The target is a DUF2282 domain-containing protein from Pseudomonadota, possibly a single domain of it: MKPKFAALILGTTFSMAHAGTPVYGVSKDLGEALEKSVSAVEKAAQAHGTCVSTYPSLDTCKEAKGYWQCTAIRANHKGSCANKPSDLDNVIKAAKGLSGPAAKLGL

Our starting antibody Fv, with each chain numbered sequentially, is: VH: EVQLVESGGGLVQPGGSLRLSCAASGFTFSNYEMNWVRQAPGKGLEWVSWIVPVVDFDYYADSVKGRFTISRDNAKNSLSLQMNSLRDEDTAVYYCARDYEPAQGGGMGVWGQGTTVTVSS VL: DIQMTQSPSSVSASVGDRVTITCRASQGISNKLAWYQQKPGKAPKFLIYAASSLHSGVPSRFSGSGSGTDFTLTISSLQPEDFATYYCLQDYSIPYTFGGGTKVEIK

Predicted structure:
């Protein structure tokens, strides 16, 4: 997903009370981008007084211009919390060292 | 009207420091990646640095890495370039340029007028 | 890093001539190639993006072609206002790189 608000499609506004706030990790290395997005969303959640709504995964990462951007979501309110996936640290480890468009081929 | 205005250029001695600023107006600054591009007298364009809009991620040309720092303040609609350990070869006109033209699918379509940095030996 | 080799470095041409400028990338860059026009004392002017798409307001005598590594800018009938230096730029990946420029002079 590109880092733009898709919720404004068709002229209908969505209530932001139910949406989380996206948080990003960016790197030329896919594993590092994933790792940064986890750290950033956990810090953002702590600072806001809520929790992580969605942890990043390979499916929330996109490549452009030789770098990766991975997206996670901080909850705007308590009650929409997710647990950290048990395999996420292993996914990050496996993804480290994968750079640019070729990173998807190495997985 | 979309506008970028650079400032902060001037004369500086080798080894000195200078901070450039770029004031943005007429668009949502926090949606755009931003660049610094420079041009030495009588020479071609050289990309210097780039920064993403919403996280602390930036990248530098090898010629300036470790000496220059790009930064942005989305609340003030400003881009900055801190230049340290300046050298004769850093003498140039410095442009800020807006990356990512959504209607066009890419490119640096908006440029400032440039600010001149002269490093005298 | 991707090197961009632009040729010729200069060309002398008459009004009405067809002018062709080339850029070669050191590796495949898909269609991520832009062209800029620059007049003395001015910022570069955006001409062409995605190798072949004209920026708004650019005269139709300008055209771009190419994909992969070899790219061409053509001015089909040179006009007095076209005397300038032209640059290609790869925006496929950071670090971005410009070609060395082509100065177009009236003779």
């Amino acid at each position: 997903m590109k880092p733009k608000f898709a919720a404004l499609i068709l002229g209908t506004t969505f209530s932001m009370a139910h949406a989380g706030t996206p948080v990003y990790g960016v790197s030329k290395d896919l594993g590092e981008a994933l790792e940064k997005s986890v750290s950033a969303v956990e810090k953002a959640a702590q600072a806001h007084g809520t929790c992580v709504s969605t942890y990043p995964s390979l499916d929330t990462c996109k490549e452009a211009k030789g770098y990766w951007q991975c997206t996670a979501i901080r909850a705007n309110h308590k009650g929409s919390c997710a647990n950290k996936p048990s395999d996420l640290d292993n996914v990050i480890k496996a993804a480290k060292g994968l750079s640019g468009p070729a990173a998807k081929l190495g997985l | 009207e979309v506008q970028l205005v650079e400032s902060g250029g001037g004369l500086v001695q080798p080894g000195g420091s200078l901070r450039l600023s770029c004031a943005a107006s007429g668009f949502t600054f926090s949606n755009y990646e931003m660049n610094w591009v420079r041009q030495a007298p009588g020479k071609g364009l050289e990309w210097v640095s780039w920064i993403v809009p919403v996280v602390d991620f930036d990248y530098y040309a090898d010629s300036v890495k470790g000496r220059f720092t790009i930064s942005r303040d989305n609340a003030k609609n400003s881009l900055s370039l801190q230049m340290n350990s300046l050298r004769d070869e850093d003498t140039a006109v410095y442009y800020c340029a807006r990356d990512y033209e959504p209607a066009q699918g890419g490119g640096m379509g908006v440029w400032g007028q440039g600010t001149t940095v002269t490093v005298s030996s | 890093d991707i090197q961009m080799t632009q040729s010729p470095s200069s060309v002398s041409a008459s009004v009405g001539d067809r002018v062709t400028i080339t850029c070669r990338a050191s590796q495949g860059i898909s269609n991520k190639l832009a062209w800029y026009q620059q007049k003395p004392g001015k910022a570069p002017k955006f001409l062409i993006y995605a190798a072949s798409s004209l920026h708004s307001g650019v005269p139709s005598r300008f055209s771009g072609s190419g994909s992969g590594t070899d790219f061409t800018l053509t001015i089909s009938s040179l006009q007095p206002e076209d005397f300038a230096t032209y640059y290609c730029l790869q925006d496929y990946s950071i670090p971005y790189t410009f070609g060395g420029g082509t100065k177009v002079e009236i003779k």

Nothing here is measured in a lab: every structure and every outcome is a computational prediction.

## Mutant 1: heavy-chain 54, light-chain 32

We begin with V to G at heavy-chain position 54 and K to D at light-chain position 32. Relative to the starting design, our first incumbent, the pair is predicted to be detrimental to binding. Heavy-chain V54 rests against target Y24, while light-chain K32 has no steady partner. The mutant cannot be placed reliably on the target. Glycine may leave the tyrosine uncovered, but we cannot separate that from the charge reversal.

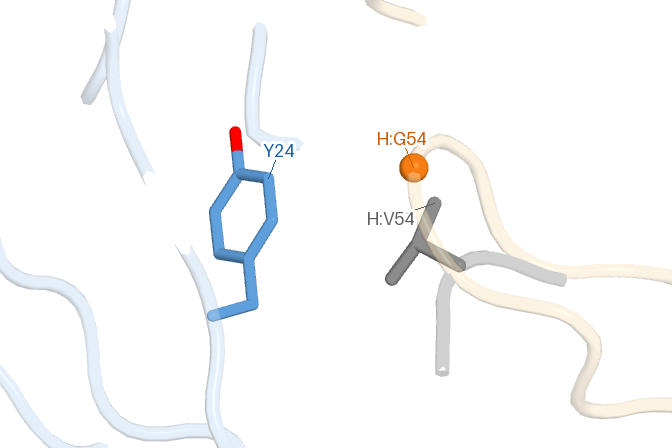
V to G at heavy-chain position 54 beside target Y24, with the old side chain gray, the new residue orange and the target blue. Here and below, any dashes link polar atoms that lie close in one sampled model; the text counts only contacts that most of the models share.

## Mutant 2: heavy-chain 55

For V to I at heavy-chain position 55, predicted binding is lower. The valine, in CDR-H2, nestles against Y24 and V26 on a target strand, and with isoleucine the arrangement becomes uncertain. Both side chains are hydrophobic and branched, so perhaps there is simply no room for another carbon. We keep the valine.

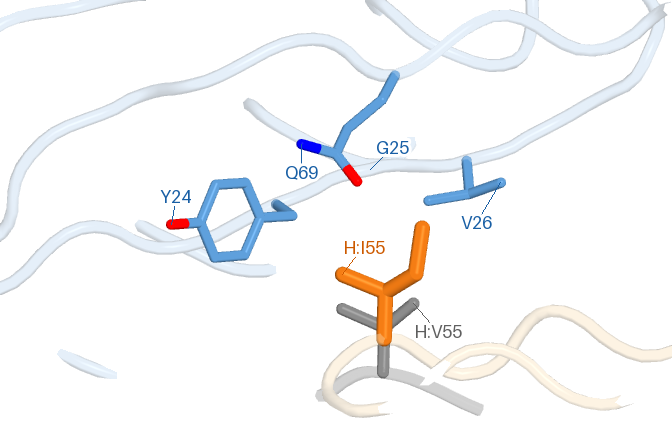
V to I at heavy-chain position 55, laid onto the earlier pose, with target Y24, G25, V26 and Q69.

## Mutant 3: heavy-chain 54, light-chain 94

Now take V to L at heavy-chain position 54 with I to E at light-chain position 94. The predicted outcome is a loss of affinity. In the incumbent, heavy-chain V54 meets target Y24, and the backbone of light-chain I94 hydrogen-bonds to target K28 and K65. Glutamate could in principle keep those bonds and attract the lysines, yet no dependable complex emerges. Either mutation could be responsible, and neither is kept.

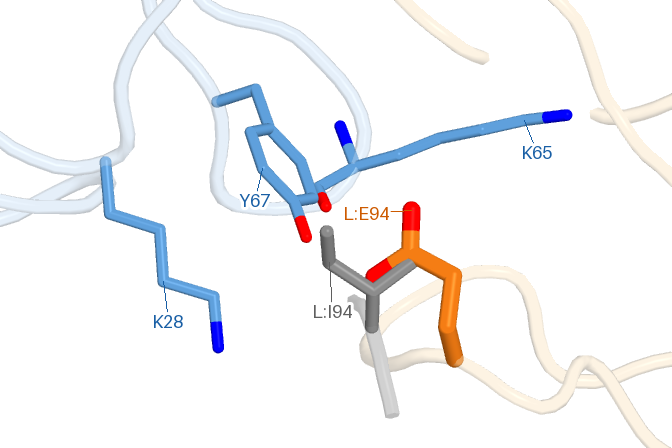
I to E at light-chain position 94, with target K28, K65 and Y67.

## Mutant 4: light-chain 95

The computed binding call for P to H at light-chain position 95 is a loss. The proline only grazes target K28, and we cannot say where histidine would sit. So faint a contact explains little. More plausibly, proline's rigid ring shapes CDR-L3 and positions the neighbouring backbone for hydrogen bonding.

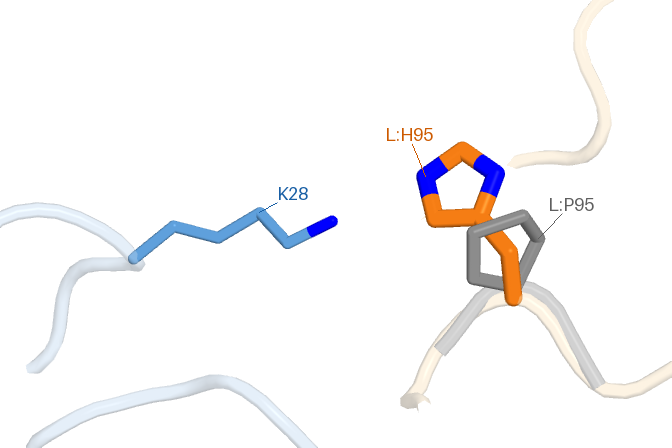
P to H at light-chain position 95, laid onto the earlier pose, with target K28.

## Mutant 5: light-chain 93 and 95

According to the prediction, the mutant with S to K at light-chain position 93 and P to W at light-chain position 95 binds worse than the incumbent. The serine brushes target K65 and G66, the proline brushes target K28, and their replacements' contacts are unresolved. Losing proline may again unsettle the loop, or the new lysine may be repelled by the target's own. The starting design stands.

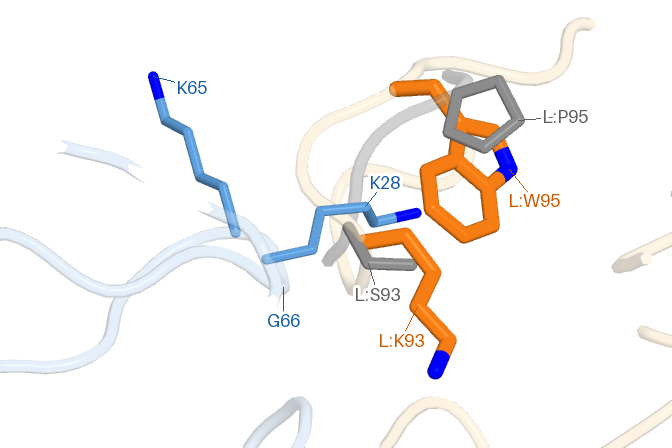
S to K at light-chain position 93 and P to W at 95, laid onto the earlier pose, with target K28, K65 and G66.

## Mutant 6: heavy-chain 103

A to L at heavy-chain position 103 is expected to be beneficial for binding. The alanine, in CDR-H3, makes no lasting contact, whereas leucine reaches target Y67 and Q69, probably burying surface that a methyl group cannot.

The antibody also shifts. Heavy-chain E101 and Q104 gain backbone hydrogen bonds to target K65, and light-chain Y92 pairs backbone to backbone with target G66, while light-chain Y96 loses its hydrogen bond to target K65. Some of the benefit may come from this reseating. This mutant becomes the incumbent.

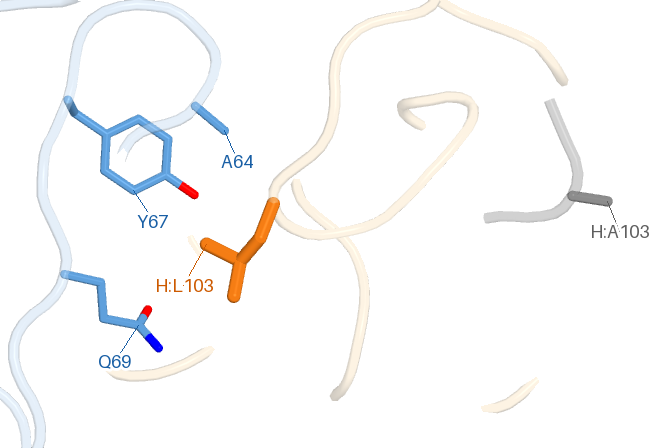
A to L at heavy-chain position 103, with the old binder laid onto the new pose beside target A64, Y67 and Q69.

## Mutant 7: light-chain 96

For Y to Q at light-chain position 96, predicted binding is roughly steady. Glutamine lies against target K65, as tyrosine does. As the pose moves, heavy-chain W50 and light-chain D91 close in on that lysine, while heavy-chain E33 loses its packing and salt bridge there and heavy-chain E101 its backbone hydrogen bond. The exchanges seem to cancel, suggesting that the aromatic ring is dispensable. The incumbent stays.

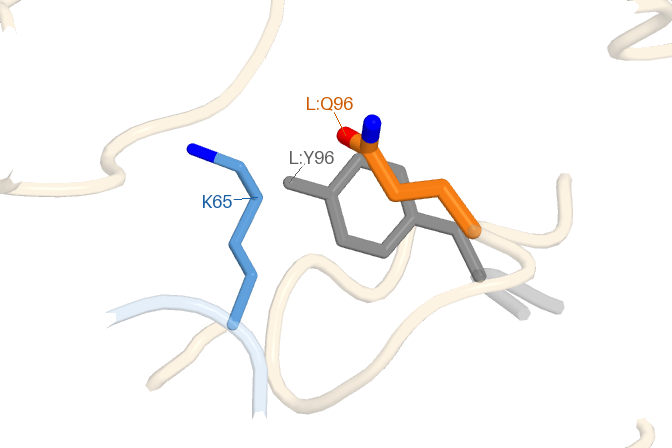
Y to Q at light-chain position 96, with target K65.

## Mutant 8: heavy-chain 57

Consider F to N at heavy-chain position 57. The predicted outcome is a large loss of affinity. The phenylalanine spans target V26, S27 and Y67, and without it we get no trustworthy pose. A small, polar asparagine presumably cannot cover this largely nonpolar patch as the ring does.

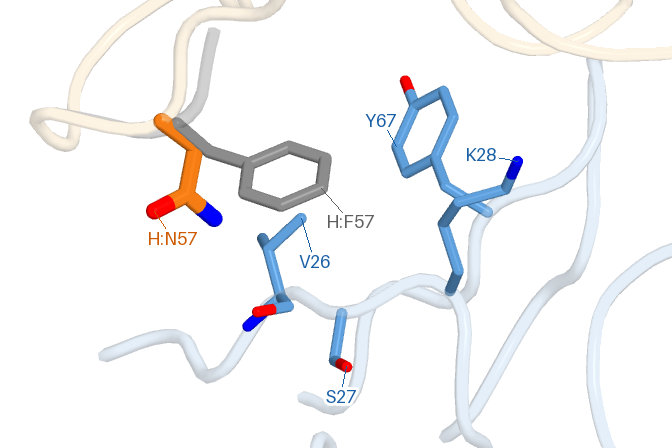
F to N at heavy-chain position 57, laid onto the earlier pose, with target V26, S27, K28 and Y67.

## Mutant 9: light-chain 93

The modelled binding call for S to R at light-chain position 93 is a loss. Serine skims target K28, K65 and G66, while the arginine's placement is uncertain. Here a long, positive side chain is tested alone at this position, and its bulk or charge probably sits poorly beside the lysines. Serine remains.

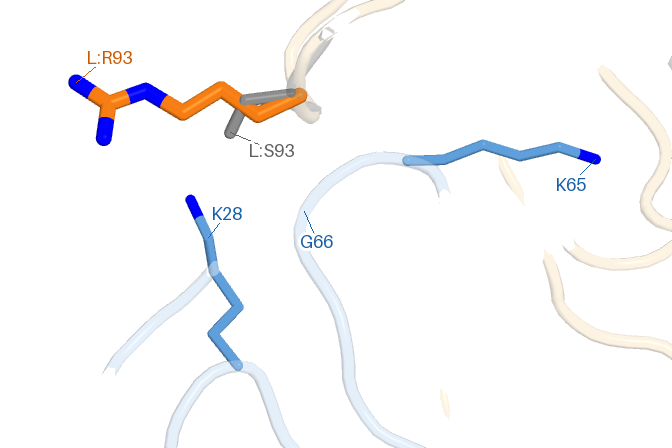
S to R at light-chain position 93, laid onto the earlier pose, with target K28, K65 and G66.

## Mutant 10: heavy-chain 33

According to the prediction, the mutant with E to D at heavy-chain position 33 binds far worse than the incumbent. This CDR-H1 glutamate lies along target K65, forms a salt bridge with it and hydrogen-bonds to target Y67. Aspartate keeps the charge but yields no convincing complex, perhaps because it is a carbon too short. Remember that mutant 7 tolerates losing the salt bridge, so that bond alone may not be the explanation.

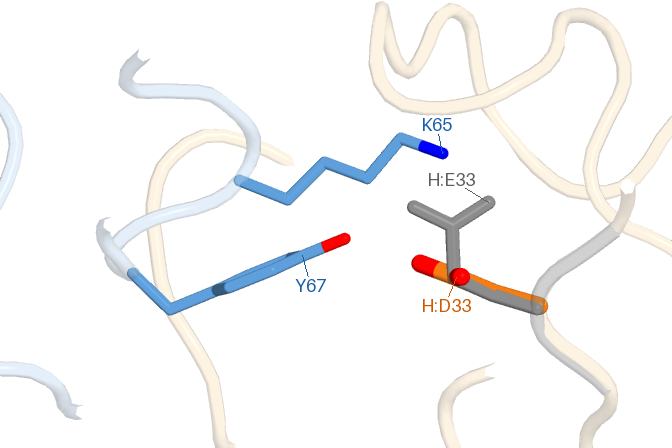
E to D at heavy-chain position 33, laid onto the earlier pose, with target K65 and Y67.

## Mutant 11: light-chain 91 and 96

D to E at light-chain position 91, together with Y to L at light-chain position 96, is predicted to benefit binding. Before and after, position 91 only just reaches target K65 and position 96 leans on it. The pose shifts, and that lysine loses its packing with heavy-chain E33 and its backbone hydrogen bonds with heavy-chain E101 and Q104. The contacts do not explain the gain, and we cannot credit either mutation alone. Both enter the incumbent.

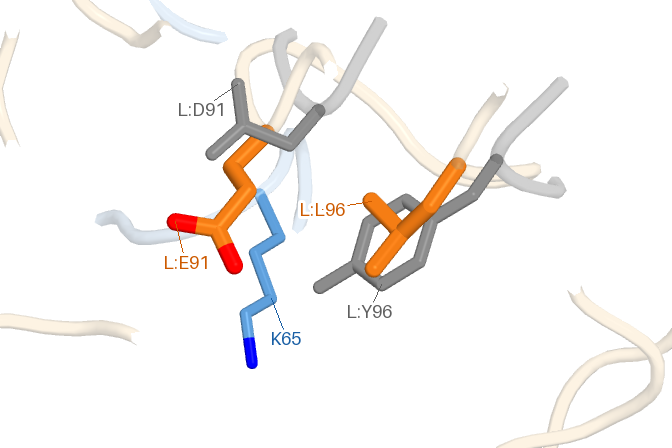
Y to L at light-chain position 96 and D to E at 91, with target K65.

## Mutant 12: heavy-chain 99, light-chain 92

For D to W at heavy-chain position 99 with Y to L at light-chain position 92, predicted binding is much lower. The aspartate forms a salt bridge with target K65. The tyrosine rests on target P101 and shares a backbone hydrogen bond with target G66. The mutant has no reliable pose to inspect. Trading the lysine's charge partner for a bulky ring looks costly, though losing the tyrosine may also matter.

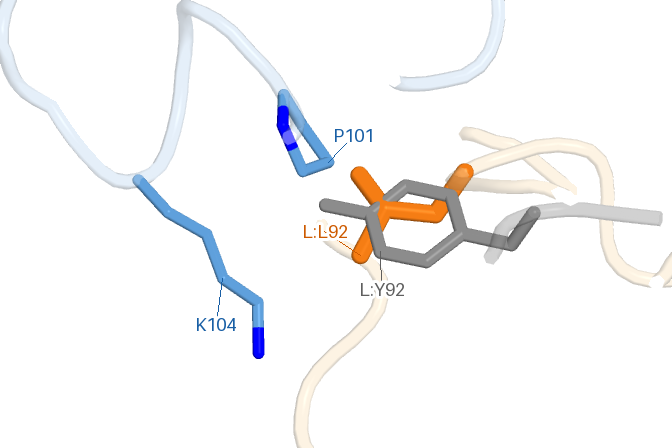
Y to L at light-chain position 92, with target P101 and K104.

## Mutant 13: heavy-chain 52

Next is V to I at heavy-chain position 52, and the predicted outcome is a gain of affinity. Valine touches target Y67, and isoleucine keeps that contact while extending to target V26. Heavy-chain W50 and Y100 also settle against target K65. The extra carbon that is disfavoured at heavy-chain position 55 appears to fill a hydrophobic gap here, and we carry it forward.

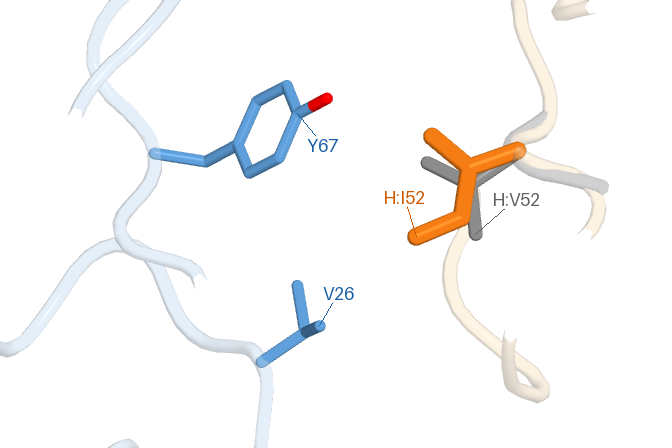
V to I at heavy-chain position 52, with the old binder laid onto the new pose beside target V26 and Y67.

## Mutant 14: heavy-chain 103

The computed binding call for L to T at heavy-chain position 103 is a loss. In the incumbent, leucine now lies against target K62 and Q69. Threonine holds no steady contact, and light-chain L96 also slips off target K65. Like alanine, threonine seems too short to reach, so leucine stays.

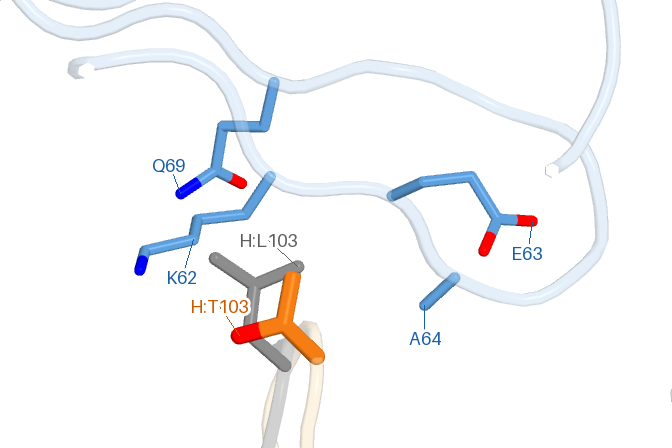
L to T at heavy-chain position 103, with target K62, E63, A64 and Q69.

## Mutant 15: heavy-chain 57 and 59

According to the prediction, combining F to K at heavy-chain position 57 with Y to R at heavy-chain position 59 makes binding far worse than the incumbent's. The phenylalanine covers target V26, S27 and Y67, and the tyrosine flanks target K28. With both replaced, the complex cannot be modelled with confidence. Lost aromatic surface and positive charge near that lysine are both plausible causes.

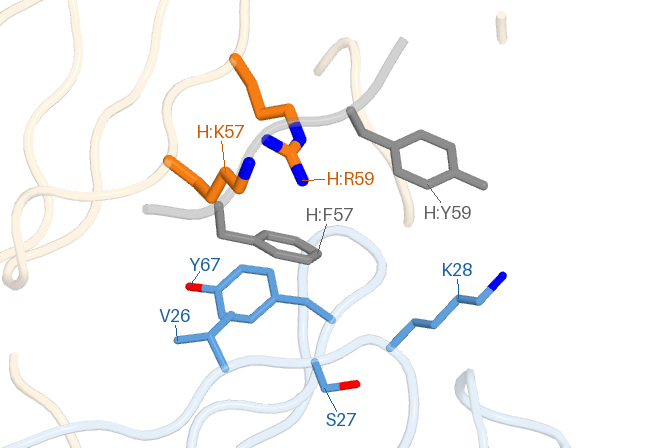
F to K at heavy-chain position 57 and Y to R at 59, with target V26, S27, K28 and Y67.

## What the target wants

The best design overall is mutant 13: VH: EVQLVESGGGLVQPGGSLRLSCAASGFTFSNYEMNWVRQAPGKGLEWVSWIIPVVDFDYYADSVKGRFTISRDNAKNSLSLQMNSLRDEDTAVYYCARDYEPLQGGGMGVWGQGTTVTVSS VL: DIQMTQSPSSVSASVGDRVTITCRASQGISNKLAWYQQKPGKAPKFLIYAASSLHSGVPSRFSGSGSGTDFTLTISSLQPEDFATYYCLQEYSIPLTFGGGTKVEIK

It carries V to I at position 52 and A to L at position 103 in the heavy chain, plus D to E at position 91 and Y to L at position 96 in the light chain. Its predicted binding is far better than the starting design's, with moderate confidence in the interface.

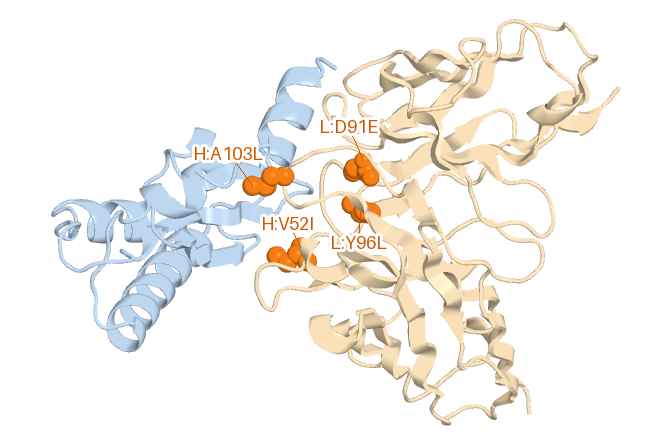
The whole final complex, with the target pale blue, the binder pale orange and side chains that differ from the start as orange spheres.

The predictions favour a closely fitted hydrophobic surface over target Y24, V26 and Y67, supplied by heavy-chain W50, I52, V54, V55 and F57. They prefer the aromatic ring at 57, isoleucine at 52 and the smaller valine at 55. At heavy-chain 103, they favour a nonpolar side chain long enough to reach target K62 and Q69.

Around target K65, they favour acidic partners, heavy-chain E33 and probably D99, with packing from heavy-chain W50 and Y100 and light-chain L96. That leucine is supported only in combination with light-chain E91. Light-chain Y92 and I94 hold target K28, K65 and G66 through backbone hydrogen bonds, apparently helped by a small light-chain S93 and a rigid P95.

What the predictions disfavour is shortening heavy-chain 33 or 103, putting polar or charged residues at heavy-chain 57, replacing light-chain P95, and bringing long, positive side chains near the target's lysines.